# Designing a helical minibinder for a cAMP-binding domain

How can a small protein cover an exposed, oily patch while also suiting the polar groups around it? That is the problem posed by this cAMP-binding domain from Pedobacter planticolens, of the kind found in CRP or in regulatory subunits of cAMP-dependent protein kinases. The mostly helical site mixes aromatic and aliphatic side chains with charged and hydrogen-bonding ones.

Target sequence: MDQSTLFARPNELRMISRRFLQEFTVSAEQVHYKKGQQWLASGQQSRDILLIEQGAMASSQHYRQTNCITMLWTAHDIIFSGESFFHQQPSQQDIWFLSDTTAYSINHRTVNALSAKYDDMHFILAYYLAEAFIRATRHSFMLTYHSPAEKLVYAQKEFHNSFNQLTREQQASFLNITRRTLSDLL

Starting 68-residue binder: NEELDEEEINTKSMIVIYIGDVMAASELAKGTKDPIAREFVLMKKKEVLEALEKEIELYEEIKEKKKQ

Here is the predicted structure of the unmutated complex.
Amino acid sequence: MDQSTLFARPNELRMISRRFLQEFTVSAEQVHYKKGQQWLASGQQSRDILLIEQGAMASSQHYRQTNCITMLWTAHDIIFSGESFFHQQPSQQDIWFLSDTTAYSINHRTVNALSAKYDDMHFILAYYLAEAFIRATRHSFMLTYHSPAEKLVYAQKEFHNSFNQLTREQQASFLNITRRTLSDLL
Amino acid sequence: NEELDEEEINTKSMIVIYIGDVMAASELAKGTKDPIAREFVLMKKKEVLEALEKEIELYEEIKEKKKQ
């Protein structure tokens, strides 16, 4: 695994020890998934972490008679179920591949072993999850306050590589607008 | 024992993650000019601070159990 694949910013690489990075990159397994393949089903557990190298993933949740897209990921994003990973609880989300995807998989046992040896493991997780937290916060604000036109701008700005891979119905669910409203904006 | 060691590692990880979230929320709030959006971010920050406090308490309980 190329160490530059892990970080979008060179400064984060300078804060992480070379010994940790070498052991981390050797511990990650390259995996391949096909479009439409499911990674984690609602009600199941996974203690694995994926780091996307190329491709896209989505989460969805069934509510009443609809299946709503709840989040999107692309290259350099980290994907895992915090409920399953930290607390051995079943996921409330389906997580699946929006496109053919190459990723690196790391299991919980490996993360624990690295965390016991290197504080760097905690900081890498915190780095990725801080970005995920900001993205989730912006998404919540968009769902609550944005007009439909603002919602579409938000999706194209924040999720360009993955949003365009959704069907119109899926796009509408991600923005919590009707398909008709979305069609009027396009 | 292995379960207590894993619980300590997980709790330490969660503490570092919550600290990162608090810092990220603070930075986002500083960069947010719209008052409604800024207040929304500060509400999320408050939620994370409460989770952080609970996780620190849990971590300290785990550490005390391991001394026994």

Binder helix 1 runs across the target from H108 and F86 to I134, while helix 2 covers the stretch from F133 to Y145. Every structure and outcome here is a prediction, with no measured affinity behind it. Each mutant is made from, and compared with, the best design so far.

## Mutant 1

What does I36M, in binder helix 2, do?

The predicted effect is negative. Isoleucine rests against target F141 and Y145, but methionine keeps only Y145. Binder L28 also leaves target I134, although E6 gains a hydrogen bond to target H108. The branched side chain probably fits these rings better, so I36 stays.

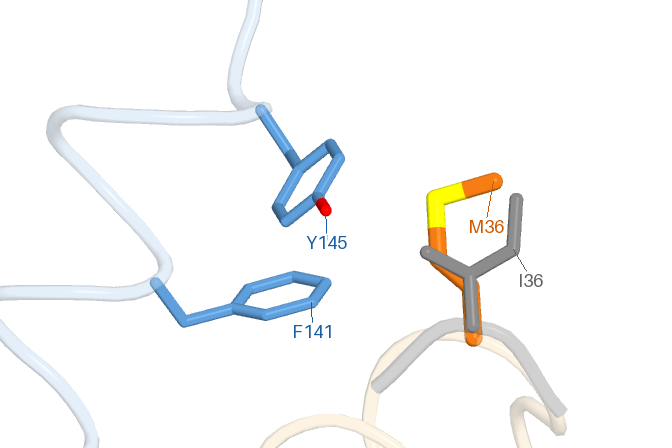
I36M beside target F141 and Y145, with the old side chain gray, the new one orange and target residues blue. In every panel, a dashed line is a polar contact in that particular model; the text goes by what most predictions agree on, which may be fewer bonds.

## Mutant 2

How does E6Q in helix 1 fare together with V41S in helix 2?

The mutant scores far below the starting design. E6 forms a salt bridge with target R47 and touches H108, whereas neutral glutamine hydrogen-bonds to N112. V41 only grazes target T137, and serine makes no lasting contact. Binder K12 also loses target D119 and H122, so the interface may have shifted. Neither mutation can be blamed individually.

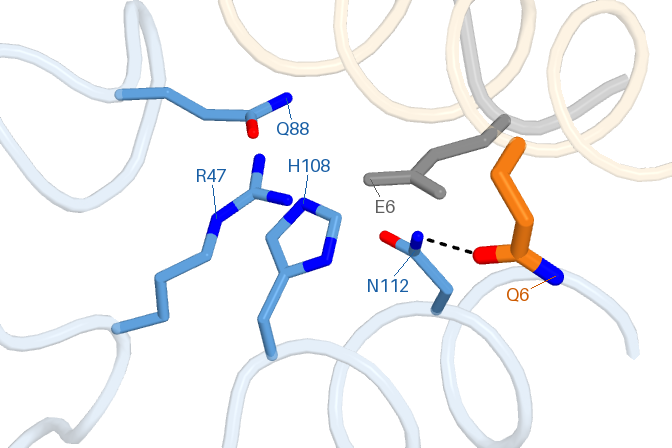
E6Q with target R47, Q88, H108 and N112.

## Mutant 3

What follows from I9L and K12R, both in helix 1?

The pair ranks far lower and yields no reliable model of the complex. Beforehand, I9 lies against target N112, while K12 pairs with D119 and leans on H122. Hydrophobicity and charge are conserved, so shape may matter at one or both positions.

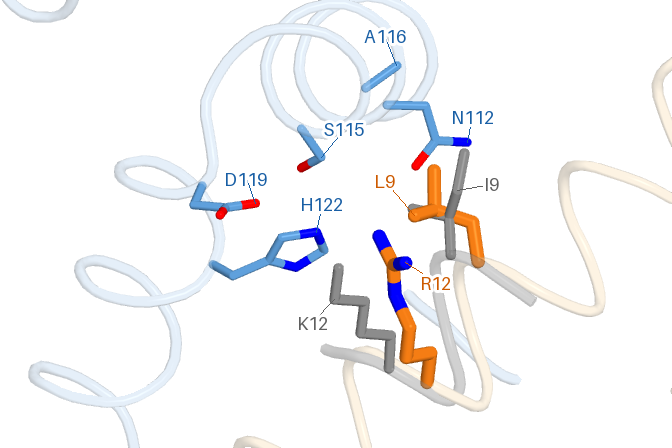
I9L and K12R with target N112, S115, A116, D119 and H122.

## Mutant 4

What happens when helix 2 receives F40T and V48M?

The predicted effect is strongly negative, and the binder's placement becomes uncertain. F40 spreads over target T137, S140, F141 and Y145, and V48 meets F133. Threonine is probably too small to replace the ring, though methionine could also contribute.

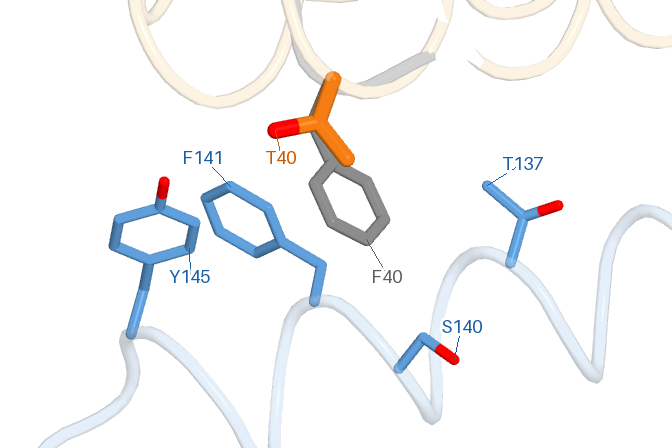
F40T overlaid on the earlier design's pose, with target T137, S140, F141 and Y145.

## Mutant 5

What is the effect of A37F in helix 2?

It scores above the starting design and is carried forward. Both side chains touch target F141, but a phenyl ring offers much more nonpolar surface than a methyl group. That plausibly outweighs the lost contact between binder S13 and target F86.

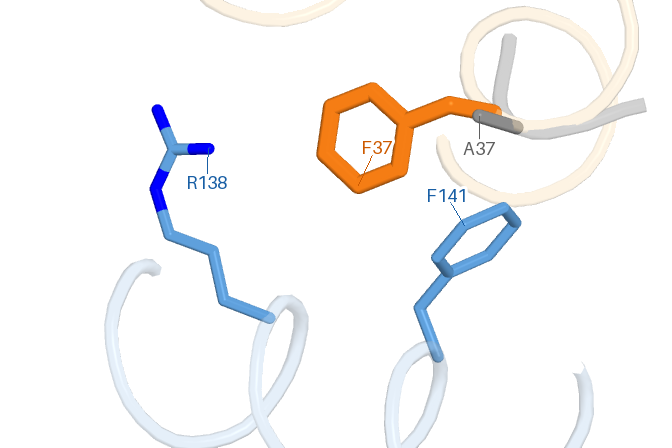
A37F with target R138 and F141.

## Mutant 6

How does F40H, in the same helix, compare?

It ranks about level with the best design so far, and F40 stays. Histidine still packs against target S140 and F141. It gives up packing on T137 and Y145 but hydrogen-bonds to S140 and to the backbone of T137 and F141. These bonds, with small packing gains elsewhere, may offset the loss.

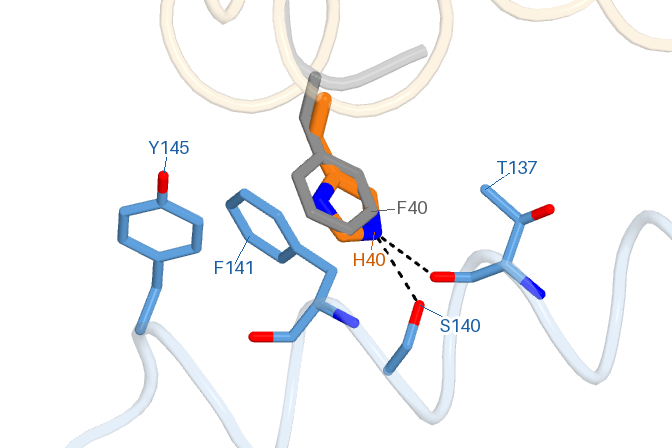
F40H with target T137, S140, F141 and Y145.

## Mutant 7

What does L28F do in helix 1?

It ranks far lower. Phenylalanine keeps leucine's contact with target I134 and adds R138, while binder E55 gains a hydrogen bond to target H87. The contacts do not explain the drop, and they show that touching more of the target need not help.

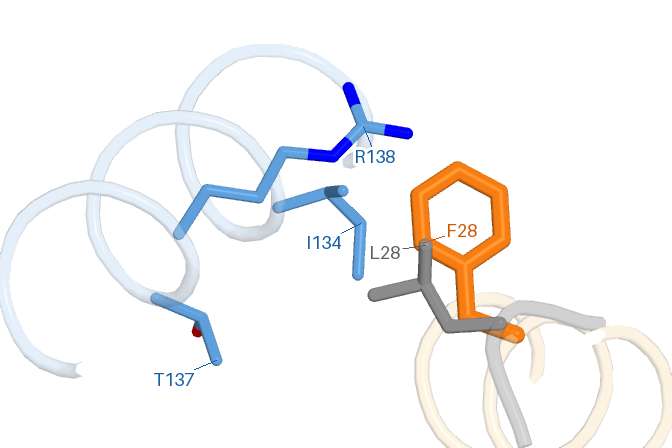
L28F with target I134, T137 and R138.

## Mutant 8

What comes of combining A24W and L28D in helix 1?

This mutant scores far below the best design so far, with no dependable binding pose. A24 and L28 both lie against target I134. Tryptophan may crowd that spot, and aspartate would put a charge against hydrocarbon. Either could account for the result.

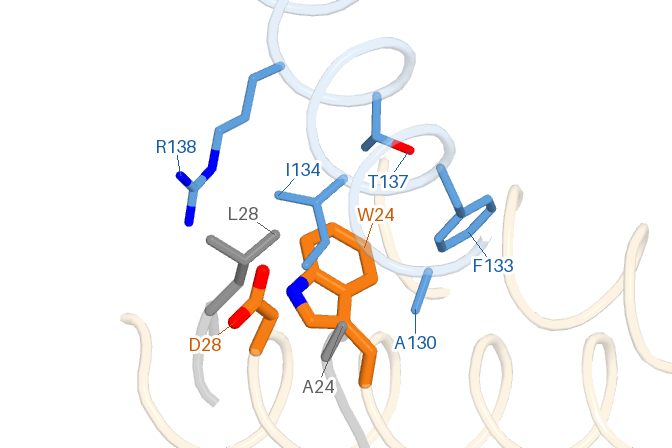
A24W and L28D with target A130, F133, I134, T137 and R138.

## Mutant 9

How does the design respond to E2N, near the binder's N-terminus?

The predicted effect is about neutral, and E2 is retained. Neither side chain makes sustained contact with the target, which probably explains why removing the charge matters little.

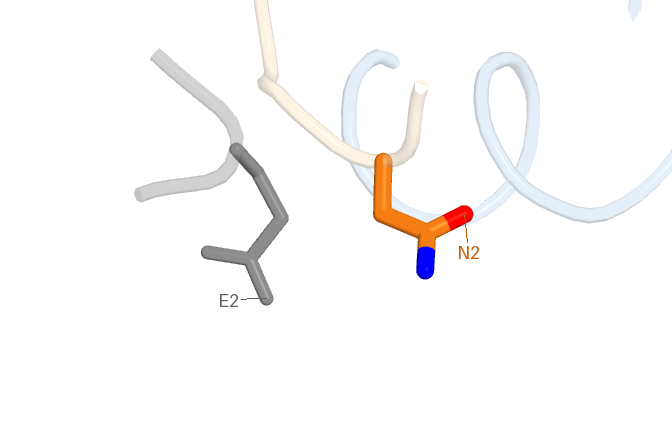
E2N with the old binder overlaid on the new pose and no target residue close enough to draw.

## Mutant 10

What do I9G and M14G do in helix 1?

Together they rank far lower, leaving no trustworthy pose. In the best design so far, I9 only brushes target N112, S115, A116 and H122, while M14 rests on F86. Glycine removes these side chains and tends to destabilize helices, so both packing and folding may suffer.

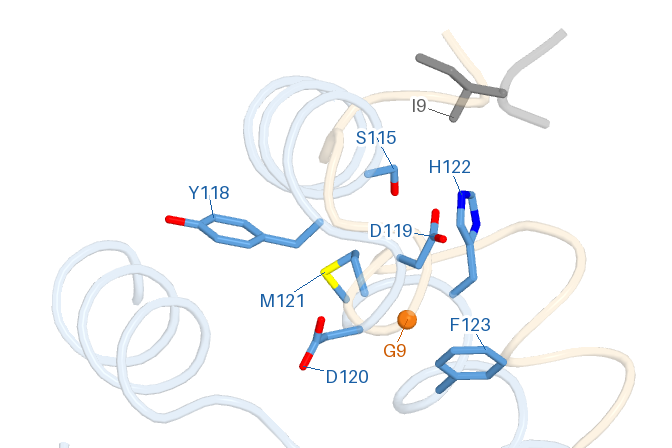
I9G overlaid on the earlier design's pose, with target residues including S115, D119, H122 and F123.

## Mutant 11

Where does F37L, in helix 2, rank?

It ranks lower, so F37 remains. Leucine still touches target F141, but it is shorter and branched, and may cover that ring less well than phenylalanine does.

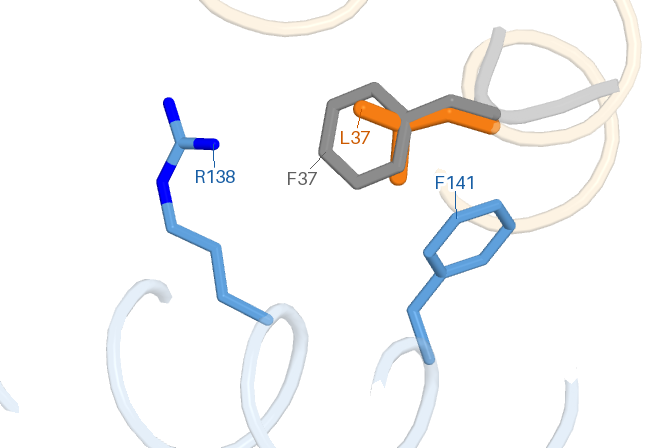
F37L with target R138 and F141.

## Mutant 12

How do K12I and L28Q fare in helix 1?

Their predicted effect is strongly negative, and the complex cannot be modelled with confidence. Isoleucine cannot reproduce K12's salt bridge to target D119, and glutamine brings a polar amide to where L28 meets target I134. Both are plausible costs, but they cannot be separated here.

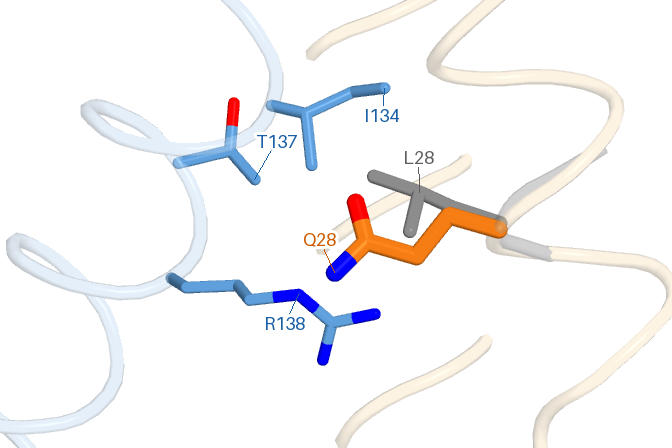
L28Q overlaid on the earlier design's pose, with target I134, T137 and R138.

## Mutant 13

What results from D21Q with V22A in helix 1?

The pair scores above the best design so far, and both mutations are carried forward. Glutamine keeps aspartate's contact with target F133 and adds a hydrogen bond to the backbone of L129. Binder K44 also settles against F133, while position 22 has no stable target contact before or after. A longer, uncharged side chain plausibly suits this oily patch, but alanine's preference for helices could help too.

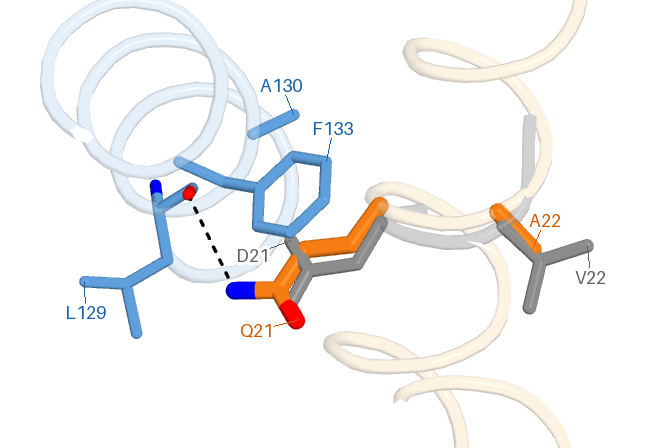
D21Q and V22A with target L129, A130 and F133.

## Mutant 14

What happens with I17K and A25V in helix 1?

The mutant ranks far lower, and no convincing pose emerges. I17 nestles among target F86, L125, A126 and L129, where burying a lysine charge should be costly. A25 faces target F133, and the bulkier valine may fit poorly there.

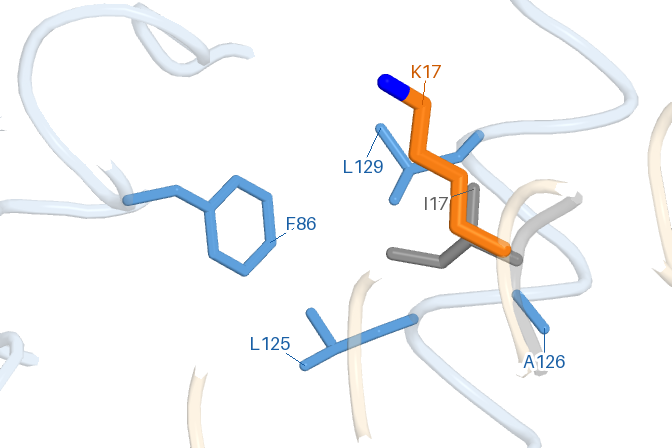
I17K with target F86, L125, A126 and L129.

## Mutant 15

How do I17Q and A25W compare at the same positions?

They score far below the best design so far, again without a reliable pose. Glutamine is uncharged but still polar for the hydrophobic cluster around target L125, and tryptophan needs much more room beside F133. Both mutants at these positions add polarity at 17 and bulk at 25, so the cause remains unresolved.

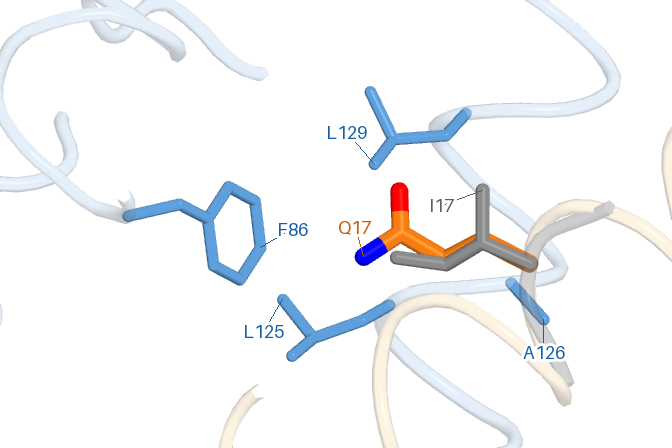
I17Q overlaid on the earlier design's pose, with target F86, L125, A126 and L129.

## Mutant 16

What is the effect of E6Y in helix 1?

The ranking is essentially unchanged, and E6 stays. Tyrosine gives up the salt bridge to target R47 and lies against N112. The bridge therefore seems replaceable, which suggests that its loss alone does not explain mutant 2.

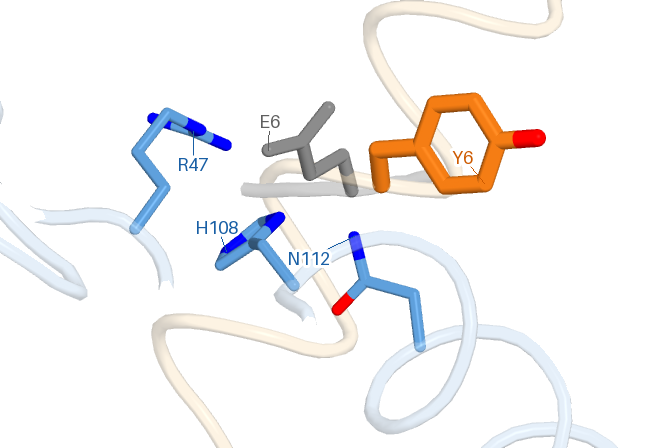
E6Y with target R47, H108 and N112.

## Mutant 17

How does F37M fare in helix 2?

It scores about the same, so F37 is kept. Methionine touches target R138 as well as F141, while binder A25 loses target F133. Given the results with alanine and leucine, this position seems to reward nonpolar reach, with or without a ring.

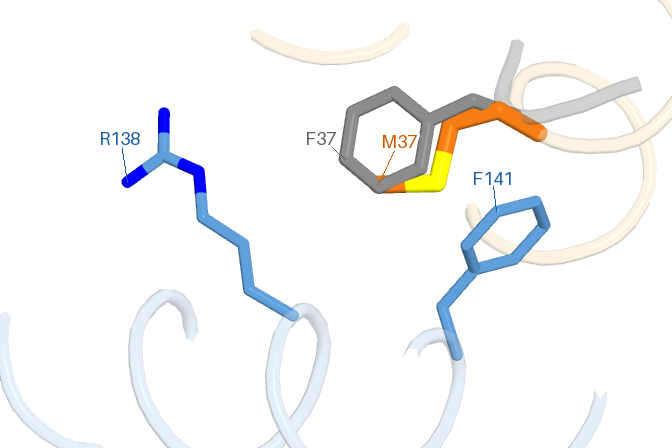
F37M with target R138 and F141.

## Mutant 18

What does V16P do in helix 1?

The predicted effect is negative. Valine sits against target H122 and F123, whereas proline only skims A126. Binder K12 loses target D119 and H122, and A25 loses F133, although N10 gains a hydrogen bond to the backbone of target F86. Proline lacks a backbone NH and probably distorts the helix, so V16 stays.

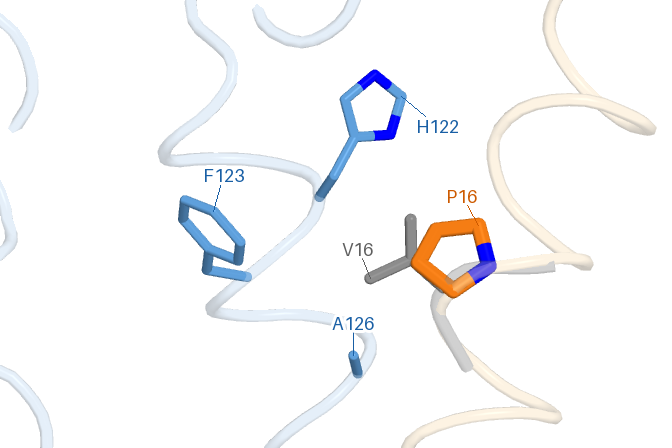
V16P with target H122, F123 and A126.

## What this target wants

The best design overall carries D21Q, V22A and A37F. It ranks higher than the starting design, and its interface is predicted with confidence.

Final sequence: NEELDEEEINTKSMIVIYIGQAMAASELAKGTKDPIFREFVLMKKKEVLEALEKEIELYEEIKEKKKQ

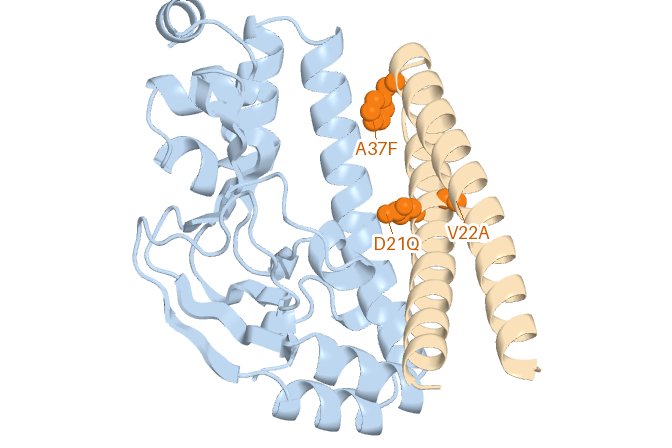
The whole final complex, with the target pale blue, the binder pale orange and side chains that differ from the start as orange spheres.

The predictions favor a largely hydrophobic face on helix 1. Binder M14 and I17 cover the region around target F86, V16 meets H122 and F123, and the small A24 and A25 sit beside I134 and F133, with leucine preferred to phenylalanine at 28. Among polar residues, the favored design keeps K12 against target D119 and has Q21 bonding to the L129 backbone. Several of these preferences rest only on paired mutations.

On helix 2, the predictions favor I36, a long nonpolar side chain at 37 (phenylalanine or methionine) and a ring at 40 (phenylalanine or histidine), all gathered around target F141. Binder K44 and V48 help cover target F133. Position 2 tolerates asparagine, and position 6 tolerates tyrosine.

The predictions argue against proline or glycine in the contact face of helix 1, polar side chains at 17 or 28, and added bulk at 24 or 25.